Student: The target is a penicillin-binding C-terminal domain-containing protein from Neisseriaceae.

Target sequence: MNREIVRKEDRRARLHKHFRGSLSQGKSKPQQINLRAGKHYPFFADCSRQCNNINLTLLRDGRTLIADTDPHASPMFGWYARQSGQYTLTLTMPNCIDRVCDYSIQVFEGSQKIL

Starting minibinder: MAFEEAKANIEEMLGSGVPLGKDAFRAKKILMLLEEAKKRGKFSDEDKKQITVLFELYLKFKALVRNQ

A model of the two together, with the target as the first chain:
């Protein structure tokens, strides 16, 4: 789904990183991701089953760079990396009706801004 | 039916040439998911909520166009 839409906008975009996991209500999961200066990165998160809201935040050096905290299950944003190096990508799950809810994060790398 | 109206609204919005940013991606993704649900012949409660999101996106678009 996300890859199909991304590739319609940037034919040279490729999947850079894919994170999968499960969280319970009210929990967060930080992930480390390396980005290269000069590249455009569309970020997508999704959750399945009884999860109707997840938040996605990109940080570096403890500072929030961009976030999608709108109340829905599929946050998204784009980031143009001005610095190469390690960033923190944090997913937060405020609501989960099951014991755990599954999530995925897909990060693409491309040559043009699409978000 | 509500989905077909929402779809027509979104097609108008996407065809407008107005820069919509991530709202365009969100609308496209929701439409694709709802088309798959339609093929299965039944909308879940979550699918119906997503139809409402499409109407909200269209209203936001209409307000944007009015104010510009």
């Amino acid at each position: 789904m996300n890859r199909e839409i991304v590739r319609k906008e940037d034919r040279r975009a490729r999947l850079h990183k894919h994170f999968r996991g499960s969280l319970s209500q009210g929990k967060s999961k930080p992930q480390q991701i390396n980005l290269r200066a000069g590249k455009h990165y569309p970020f997508f998160a999704d959750c399945s089953r009884q999860c109707n809201n997840i938040n996605l935040t990109l940080l570096r050096d403890g500072r929030t760079l961009i976030a999608d905290t709108d109340p829905h299950a599929s946050p998204m944003f784009g980031w143009y990396a001005r610095q190469s190096g390690q960033y923190t990508l944090t997913l937060t799950m405020p609501n989960c009706i099951d014991r755990v809810c599954d999530y995925s994060i897909q990060v693409f790398e491309g040559s043009q801004k699409i978000l | 039916m509500a989905f077909e109206e929402a779809k027509a609204n979104i097609e108008e919005m996407l065809g407008s040439g107005v820069p919509l940013g991530k709202d365009a991606f969100r609308a496209k993704k929701i439409l694709m998911l709802l088309e798959e649900a339609k093929k299965r012949g039944k909308f879940s409660d979550e699918d119906k909520k997503q139809i409402t999101v499409l109407f909200e996106l269209y209203l936001k678009f209409k307000a944007l166009v009015r104010n510009q």

Tutor: Every structure and outcome here is a computed prediction, with nothing measured in a lab.

Student: The first design makes the swaps K22A, K28Q and K29H in the binder's helix 2. What do those lysines touch?

Tutor: They form salt bridges with the target's Asp68, Glu9 and Asp46, respectively. The design ranks lower than the start, which remains our baseline, the best so far. No reliable bound arrangement emerges, plausibly because so much charge pairing disappears at once.

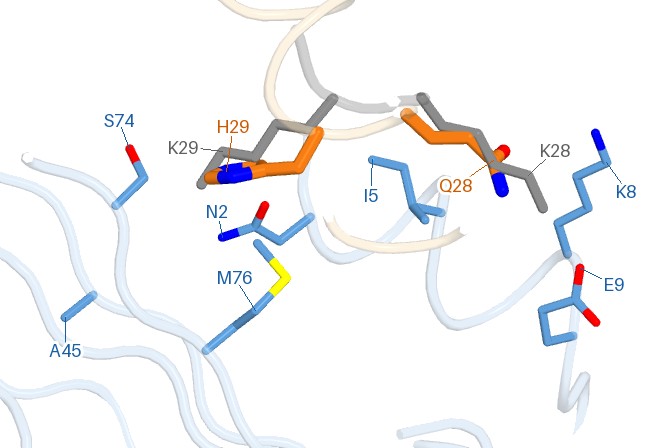
K29H and K28Q near target Asn2, Ile5 and Glu9, with old side chains gray, new ones orange and target residues blue. Throughout, dashed lines are the polar contacts of just the one model drawn; only those that persist from model to model count as bonds in the text.

Student: What about K22R, R26E and K29L?

Tutor: Binder Arg26 shares the target's Asp68 with Lys22 and also touches target His72 and Met76, while binder Lys29 pairs with Asp46. The modelled interface deteriorates, and the binder's placement is uncertain. Glutamate may repel Asp68, and leucine cannot form a salt bridge.

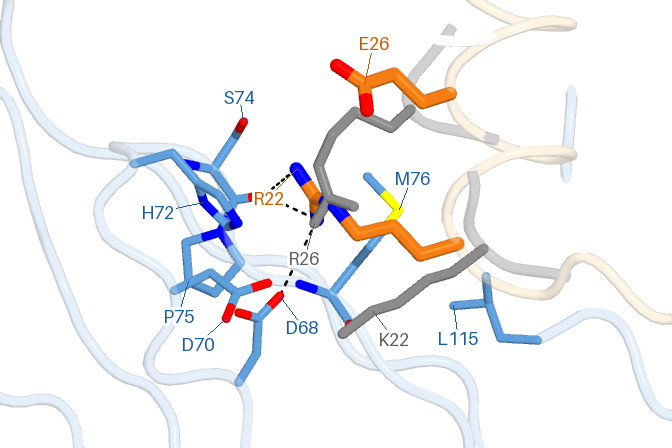
K22R and R26E near target Asp68, His72 and Met76.

Student: And K22P, K29E and M32E?

Tutor: Besides those two bridging lysines, this replaces Met32, which rests against the target's Met1, Glu4 and Ile5. It comes out far behind in the prediction, with no dependable pose. The new glutamates would face an acidic surface, and proline could disturb the helix.

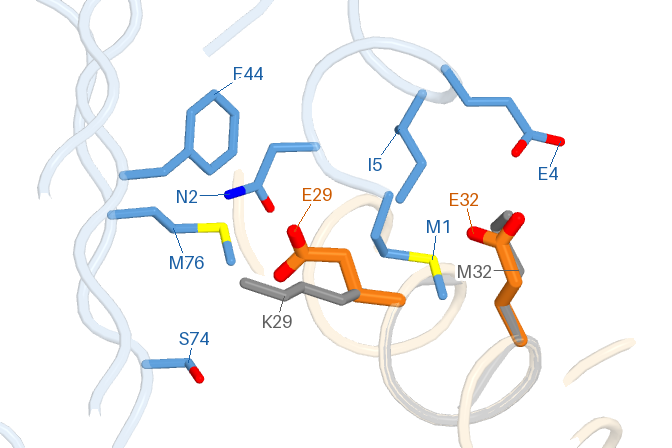
K29E and M32E, laid onto the earlier pose, near target Met1, Glu4 and Ile5.

Student: How does F25V do alone?

Tutor: Phe25, in helix 2, contacts the target's Ile5, Val6, Glu9, Phe44, Ile114 and Leu115. The swap is predicted to boost binding and enters the baseline. Valine keeps Phe44 and Leu115 and picks up target Met76. It touches less of the target, but a compact hydrophobic group may let the helix sit more comfortably.

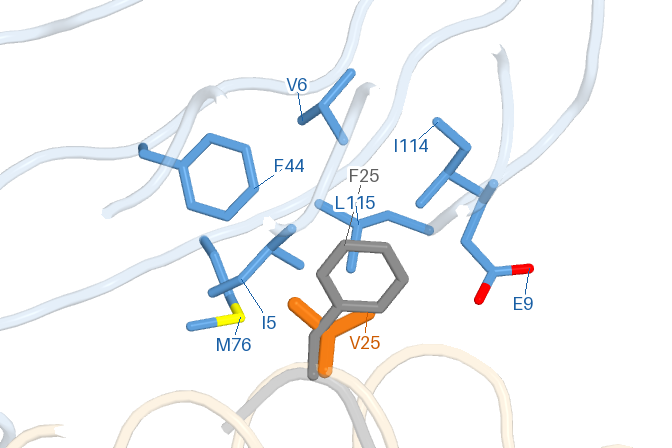
F25V among target Ile5, Phe44, Met76 and Leu115.

Student: What does K28R do?

Tutor: Binder Lys28 pairs with target Glu9. The ranking is essentially unchanged, so the baseline keeps lysine. Arginine preserves the bridge and reaches target Ile5 and Lys8, but Lys8 is also positive, and binder Lys22 loses its hold on Asp68 and Met76. Gains and costs may cancel.

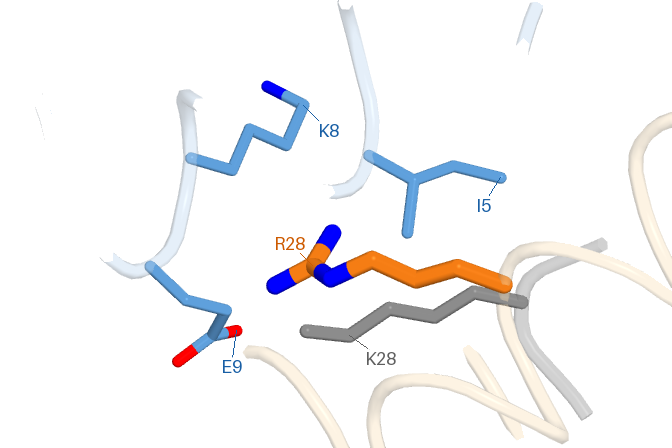
K28R beside target Ile5, Lys8 and Glu9.

Student: What happens with E46R and Q50Y, in helix 3?

Tutor: Neither original residue has a lasting contact with the target. The modelled interface improves greatly, and both swaps carry forward. Arg46 hydrogen-bonds to the backbone of target Cys47, Ser48 and Cys51 and lies against Arg49, Asn52 and Ala73, while Tyr50 hydrogen-bonds to target Ser74. Helix 3 seems to gain an anchor, as arginine's several hydrogen-bond donors suit exposed backbone carbonyls.

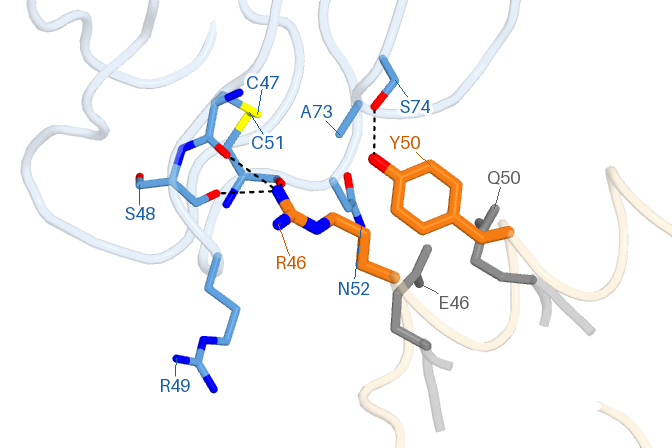
E46R and Q50Y with target Cys47, Ser48, Cys51 and Ser74.

Student: And if R46G follows?

Tutor: That removes the side chain making those backbone bonds, and the design ranks far lower. Glycine only grazes target Asn52. Since binder Tyr50 is still present, this isolates Arg46 as important, although glycine may also loosen the helix.

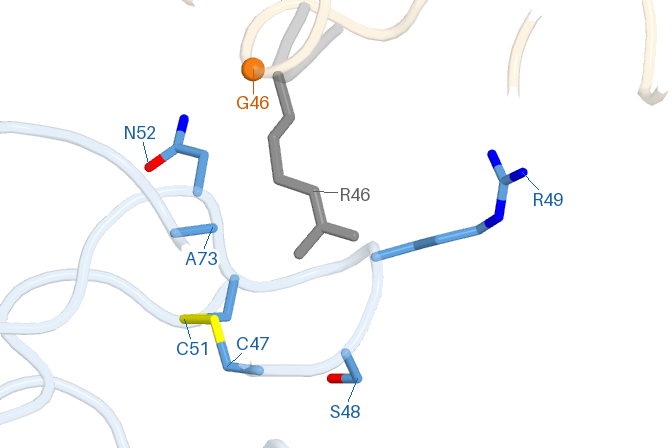
R46G beside target Cys47, Ser48, Cys51 and Asn52.

Student: How about G21K, K22H and L33F, in helix 2?

Tutor: In the baseline, Gly21 brushes the target's Ile114, Lys22 leans on its Leu115, and Leu33 on its Met1. The trio is predicted to diminish binding. Lys21 settles against Ile114, His22 adds a hydrogen bond to the backbone of target Met76, and Phe33 still meets Met1, so the contacts don't explain the decline.

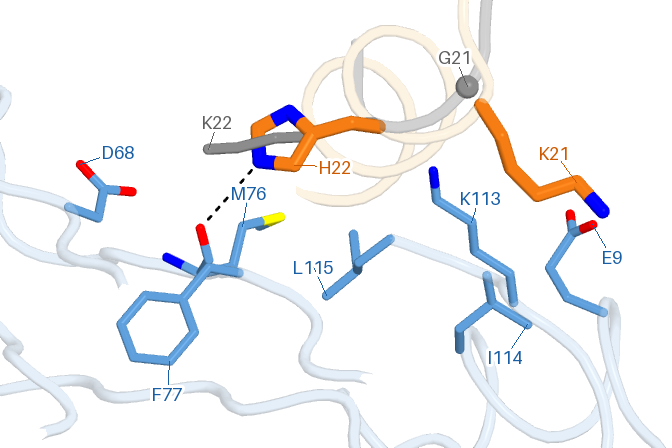
K22H and G21K near target Met76, Ile114 and Leu115.

Student: What of G21Q, R40L and K49R?

Tutor: Binder Gly21 has only that light contact, Arg40 in helix 2 lies against the target's like-charged Arg49, and Lys49 in helix 3 skims target Asn52 and Pro71. This design comes out ahead in the prediction and becomes the baseline. Gln21 hydrogen-bonds to target Glu9 and touches Ile114, Leu40 has no steady partner, and the binder's new Arg49 meets target His72. Both added contacts and relieved repulsion could contribute, but their shares can't be separated.

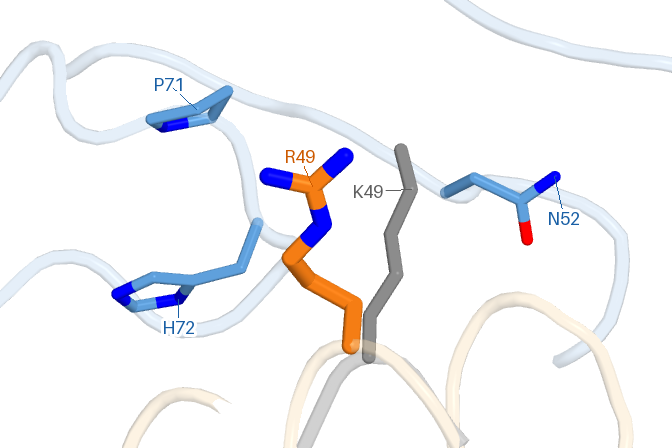
K49R near target Asn52, Pro71 and His72.

Student: How do K22R and L33F fare together?

Tutor: Binder Lys22 and Leu33 still touch target Leu115 and Met1. The modelled interface deteriorates sharply. Arg22 gains a salt bridge to target Asp68 and a bond to the Met76 backbone, and Phe33 stays on Met1. However, binder Arg26 loses its own bond to that backbone, and Gln21 its bond to target Glu9. Perhaps Arg22 competes with its neighbor, though Phe33 could also be responsible.

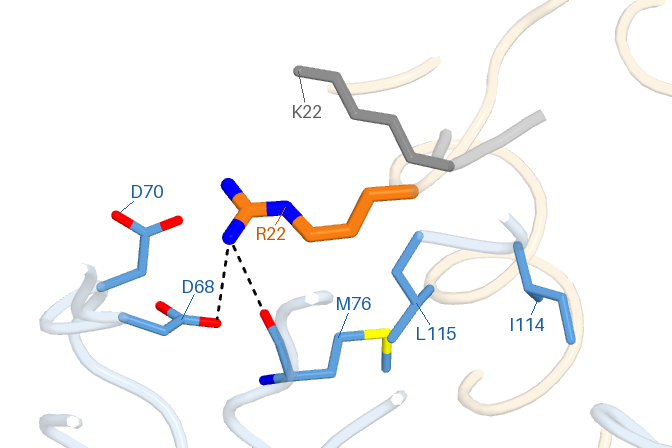
K22R near target Asp68, Met76 and Leu115.

Student: And Q21K with K22L?

Tutor: Gln21 engages the target's Glu9 and Ile114, and Lys22 its Leu115. The pair ranks far lower, and the binder cannot be placed with confidence. Leucine might seem a natural partner for Leu115, but that residue ends the target chain, and lysine's charge may suit the surroundings. Losing glutamine's hydrogen bond is another candidate.

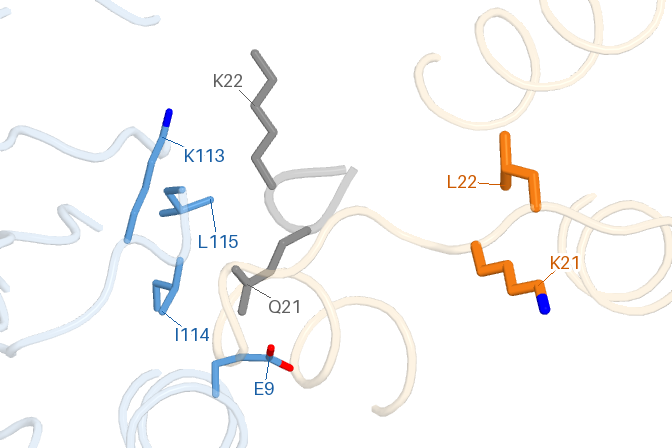
Q21K and K22L, laid onto the earlier pose, near target Glu9, Ile114 and Leu115.

Student: What comes of V25A and I30S?

Tutor: Val25 now sits against target Glu9, Phe44 and Leu115, while Ile30, on the same helix, just reaches target Ser74. The swaps are predicted to diminish binding. Alanine makes only glancing contacts, serine makes none that persist, and binder Lys28 loses its bridge to Glu9. Alanine is probably too small to fill the hydrophobic patch.

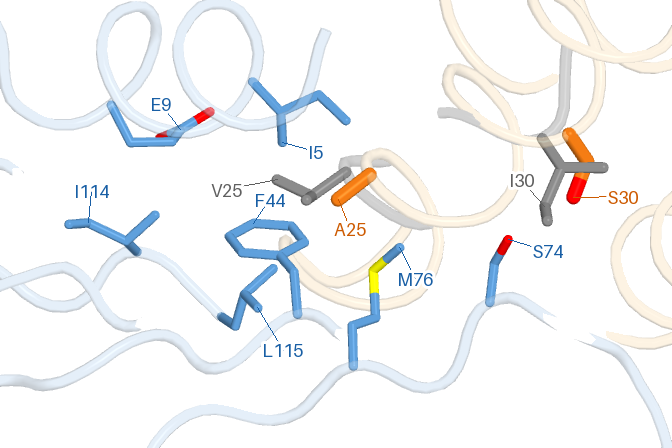
V25A and I30S with target Glu9, Phe44, Ser74 and Leu115.

Student: Suppose the swaps are I30L, S44D and Y50W.

Tutor: Ile30 and the loop residue Ser44 lightly touch target Ser74 and Arg49, respectively, whereas Tyr50 lies across target His72, Ala73 and Ser74. This comes out far behind in the prediction. Trp50 contacts target Asn52 instead, Leu30 and Asp44 find no steady partner, and binder Arg49 leaves His72. The larger ring may not fit where tyrosine does, though it isn't tested alone.

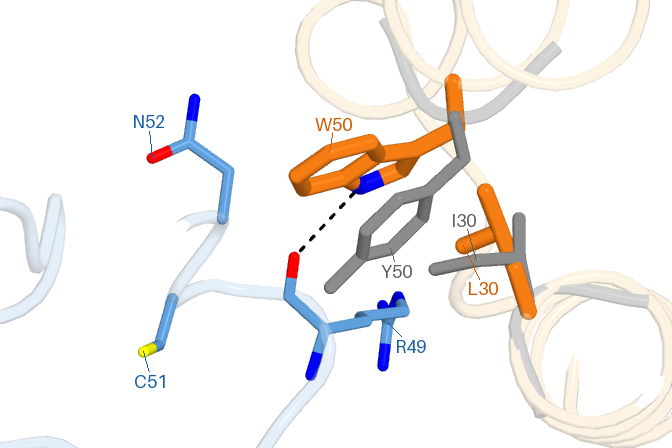
Y50W and I30L, with the old binder laid onto the new pose, near target Arg49, Cys51 and Asn52.

Student: What does K29R do by itself?

Tutor: Lys29 is surrounded by target Met1, Ile5, Phe44 and Met76, hydrogen-bonds to Asn2 and Ser74, and pairs with Asp46. The design ranks far lower. Arginine keeps the Asn2 bond and reaches the backbone of target Ala45 and Ser74, but the Asp46 bridge is gone. Positive charge alone seems insufficient: this enclosed site probably needs lysine's slim chain and compact tip.

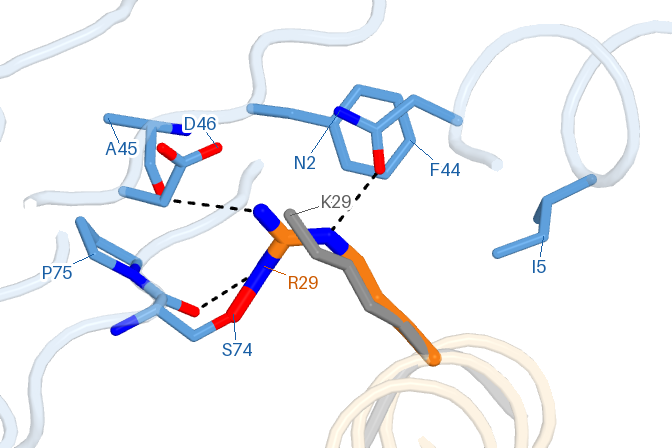
K29R among target Asn2, Ala45, Asp46 and Ser74.

Student: And V25A with K29Q?

Tutor: Both original residues touch target Phe44, and Lys29 supplies the bridge to Asp46. The combination is predicted to diminish binding greatly, leaving no trustworthy pose to inspect. Glutamine can hydrogen-bond but has no charge to offer the aspartate, and alanine likely gives up packing next door.

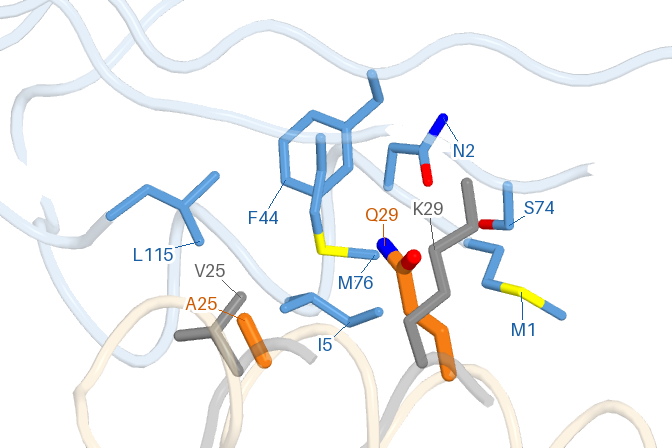
K29Q and V25A, laid onto the earlier pose, near target Asn2, Phe44 and Leu115.

Student: How about V25W and M32F?

Tutor: Val25 occupies the patch by target Phe44 and Leu115, and Met32 covers target Met1 and Ile5. Here the modelled interface deteriorates severely. Tryptophan lies against target Ile5 and Lys8, away from that patch, and Phe32 retains only Met1. Binder Gln21 and Lys22 also lose the target's Ile114 and Leu115, suggesting that the added bulk shifts the helix.

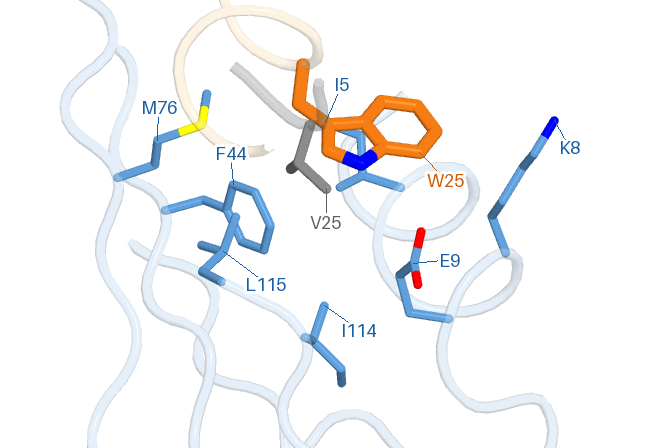
V25W near target Ile5, Lys8, Phe44 and Leu115.

Student: What happens with S44Y and D47Y?

Tutor: Ser44 hardly reaches the target's Arg49, while Asp47, in helix 3, forms a salt bridge with it. The design comes out behind in the prediction. Tyr44 rests on that arginine, but Tyr47 has no stable contact. The new packing apparently fails to repay the lost charge pair.

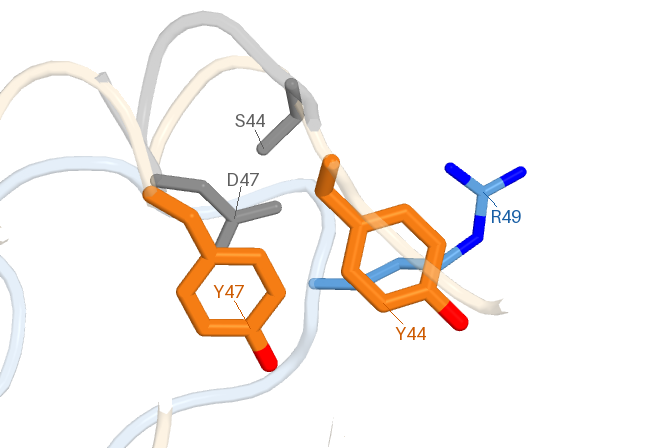
S44Y and D47Y beside target Arg49.

Student: And K29N, E36R and R46W?

Tutor: Lys29 bridges to target Asp46, Glu36 in helix 2 touches target Met1, and Arg46 bonds to the backbone around target Ser48. The design ranks far lower, with no convincing bound arrangement. Asparagine is short and neutral, and tryptophan cannot reproduce arginine's spread of hydrogen bonds, so both helices probably lose an anchor.

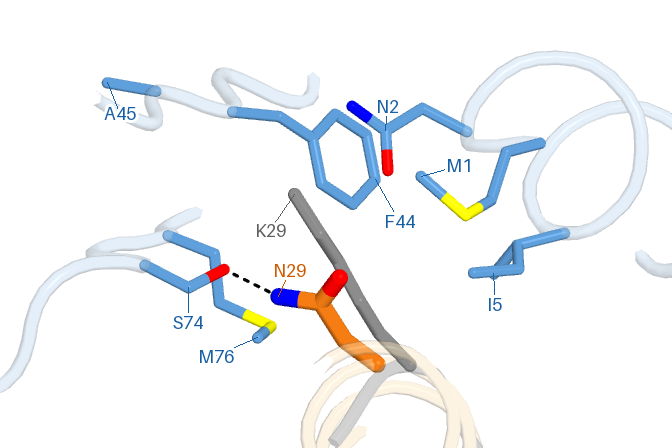
K29N near target Asn2, Phe44, Ser74 and Met76.

Student: Which design is best overall?

Tutor: The one carrying F25V, E46R, Q50Y, G21Q, R40L and K49R. It ranks far higher than the start, and its interface is predicted with confidence.

Final sequence: MAFEEAKANIEEMLGSGVPLQKDAVRAKKILMLLEEAKKLGKFSDRDKRYITVLFELYLKFKALVRNQ

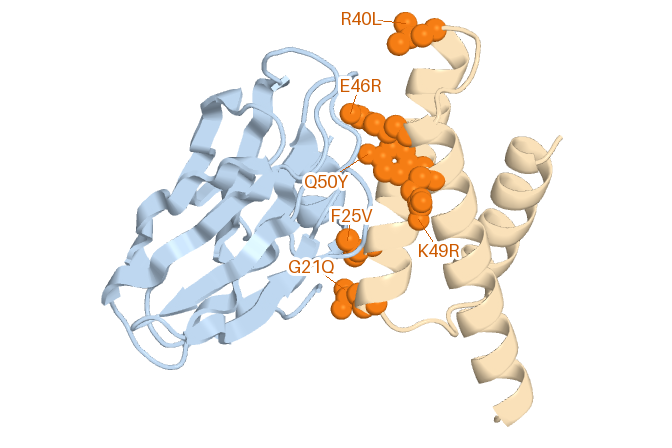
The whole final complex, with the target pale blue, the binder pale orange and side chains that differ from the start as orange spheres.

Student: So what does this target want from a binder?

Tutor: The predictions favor two anchors, each supported by a single swap. One is lysine at binder position 29, reaching past hydrophobic residues to target Asp46. The other is arginine at 46, bonding to the backbone of target Cys47, Ser48 and Cys51. At 25 they favor a modest hydrophobic side chain against target Phe44 and Leu115: valine outranks phenylalanine, and designs containing alanine or tryptophan fall behind.

The supporting positions are less certain, because most change only in groups. On helix 2, the favored design offers Gln21 and Lys28 to target Glu9, Lys22 to Leu115, Arg26 to Met76, and Met32 and Leu33 to Met1. On helix 3, it sets Arg49 and Tyr50 against the target's His72 loop, and pairs Asp47 with the target's Arg49, which no longer faces a positive charge at binder position 40.

The predictions argue against replacing either anchor, even with arginine at 29. More tentatively, they disfavor replacing Lys22, putting acids at 26 or 32, and adding bulkier rings at 32, 33 or 50.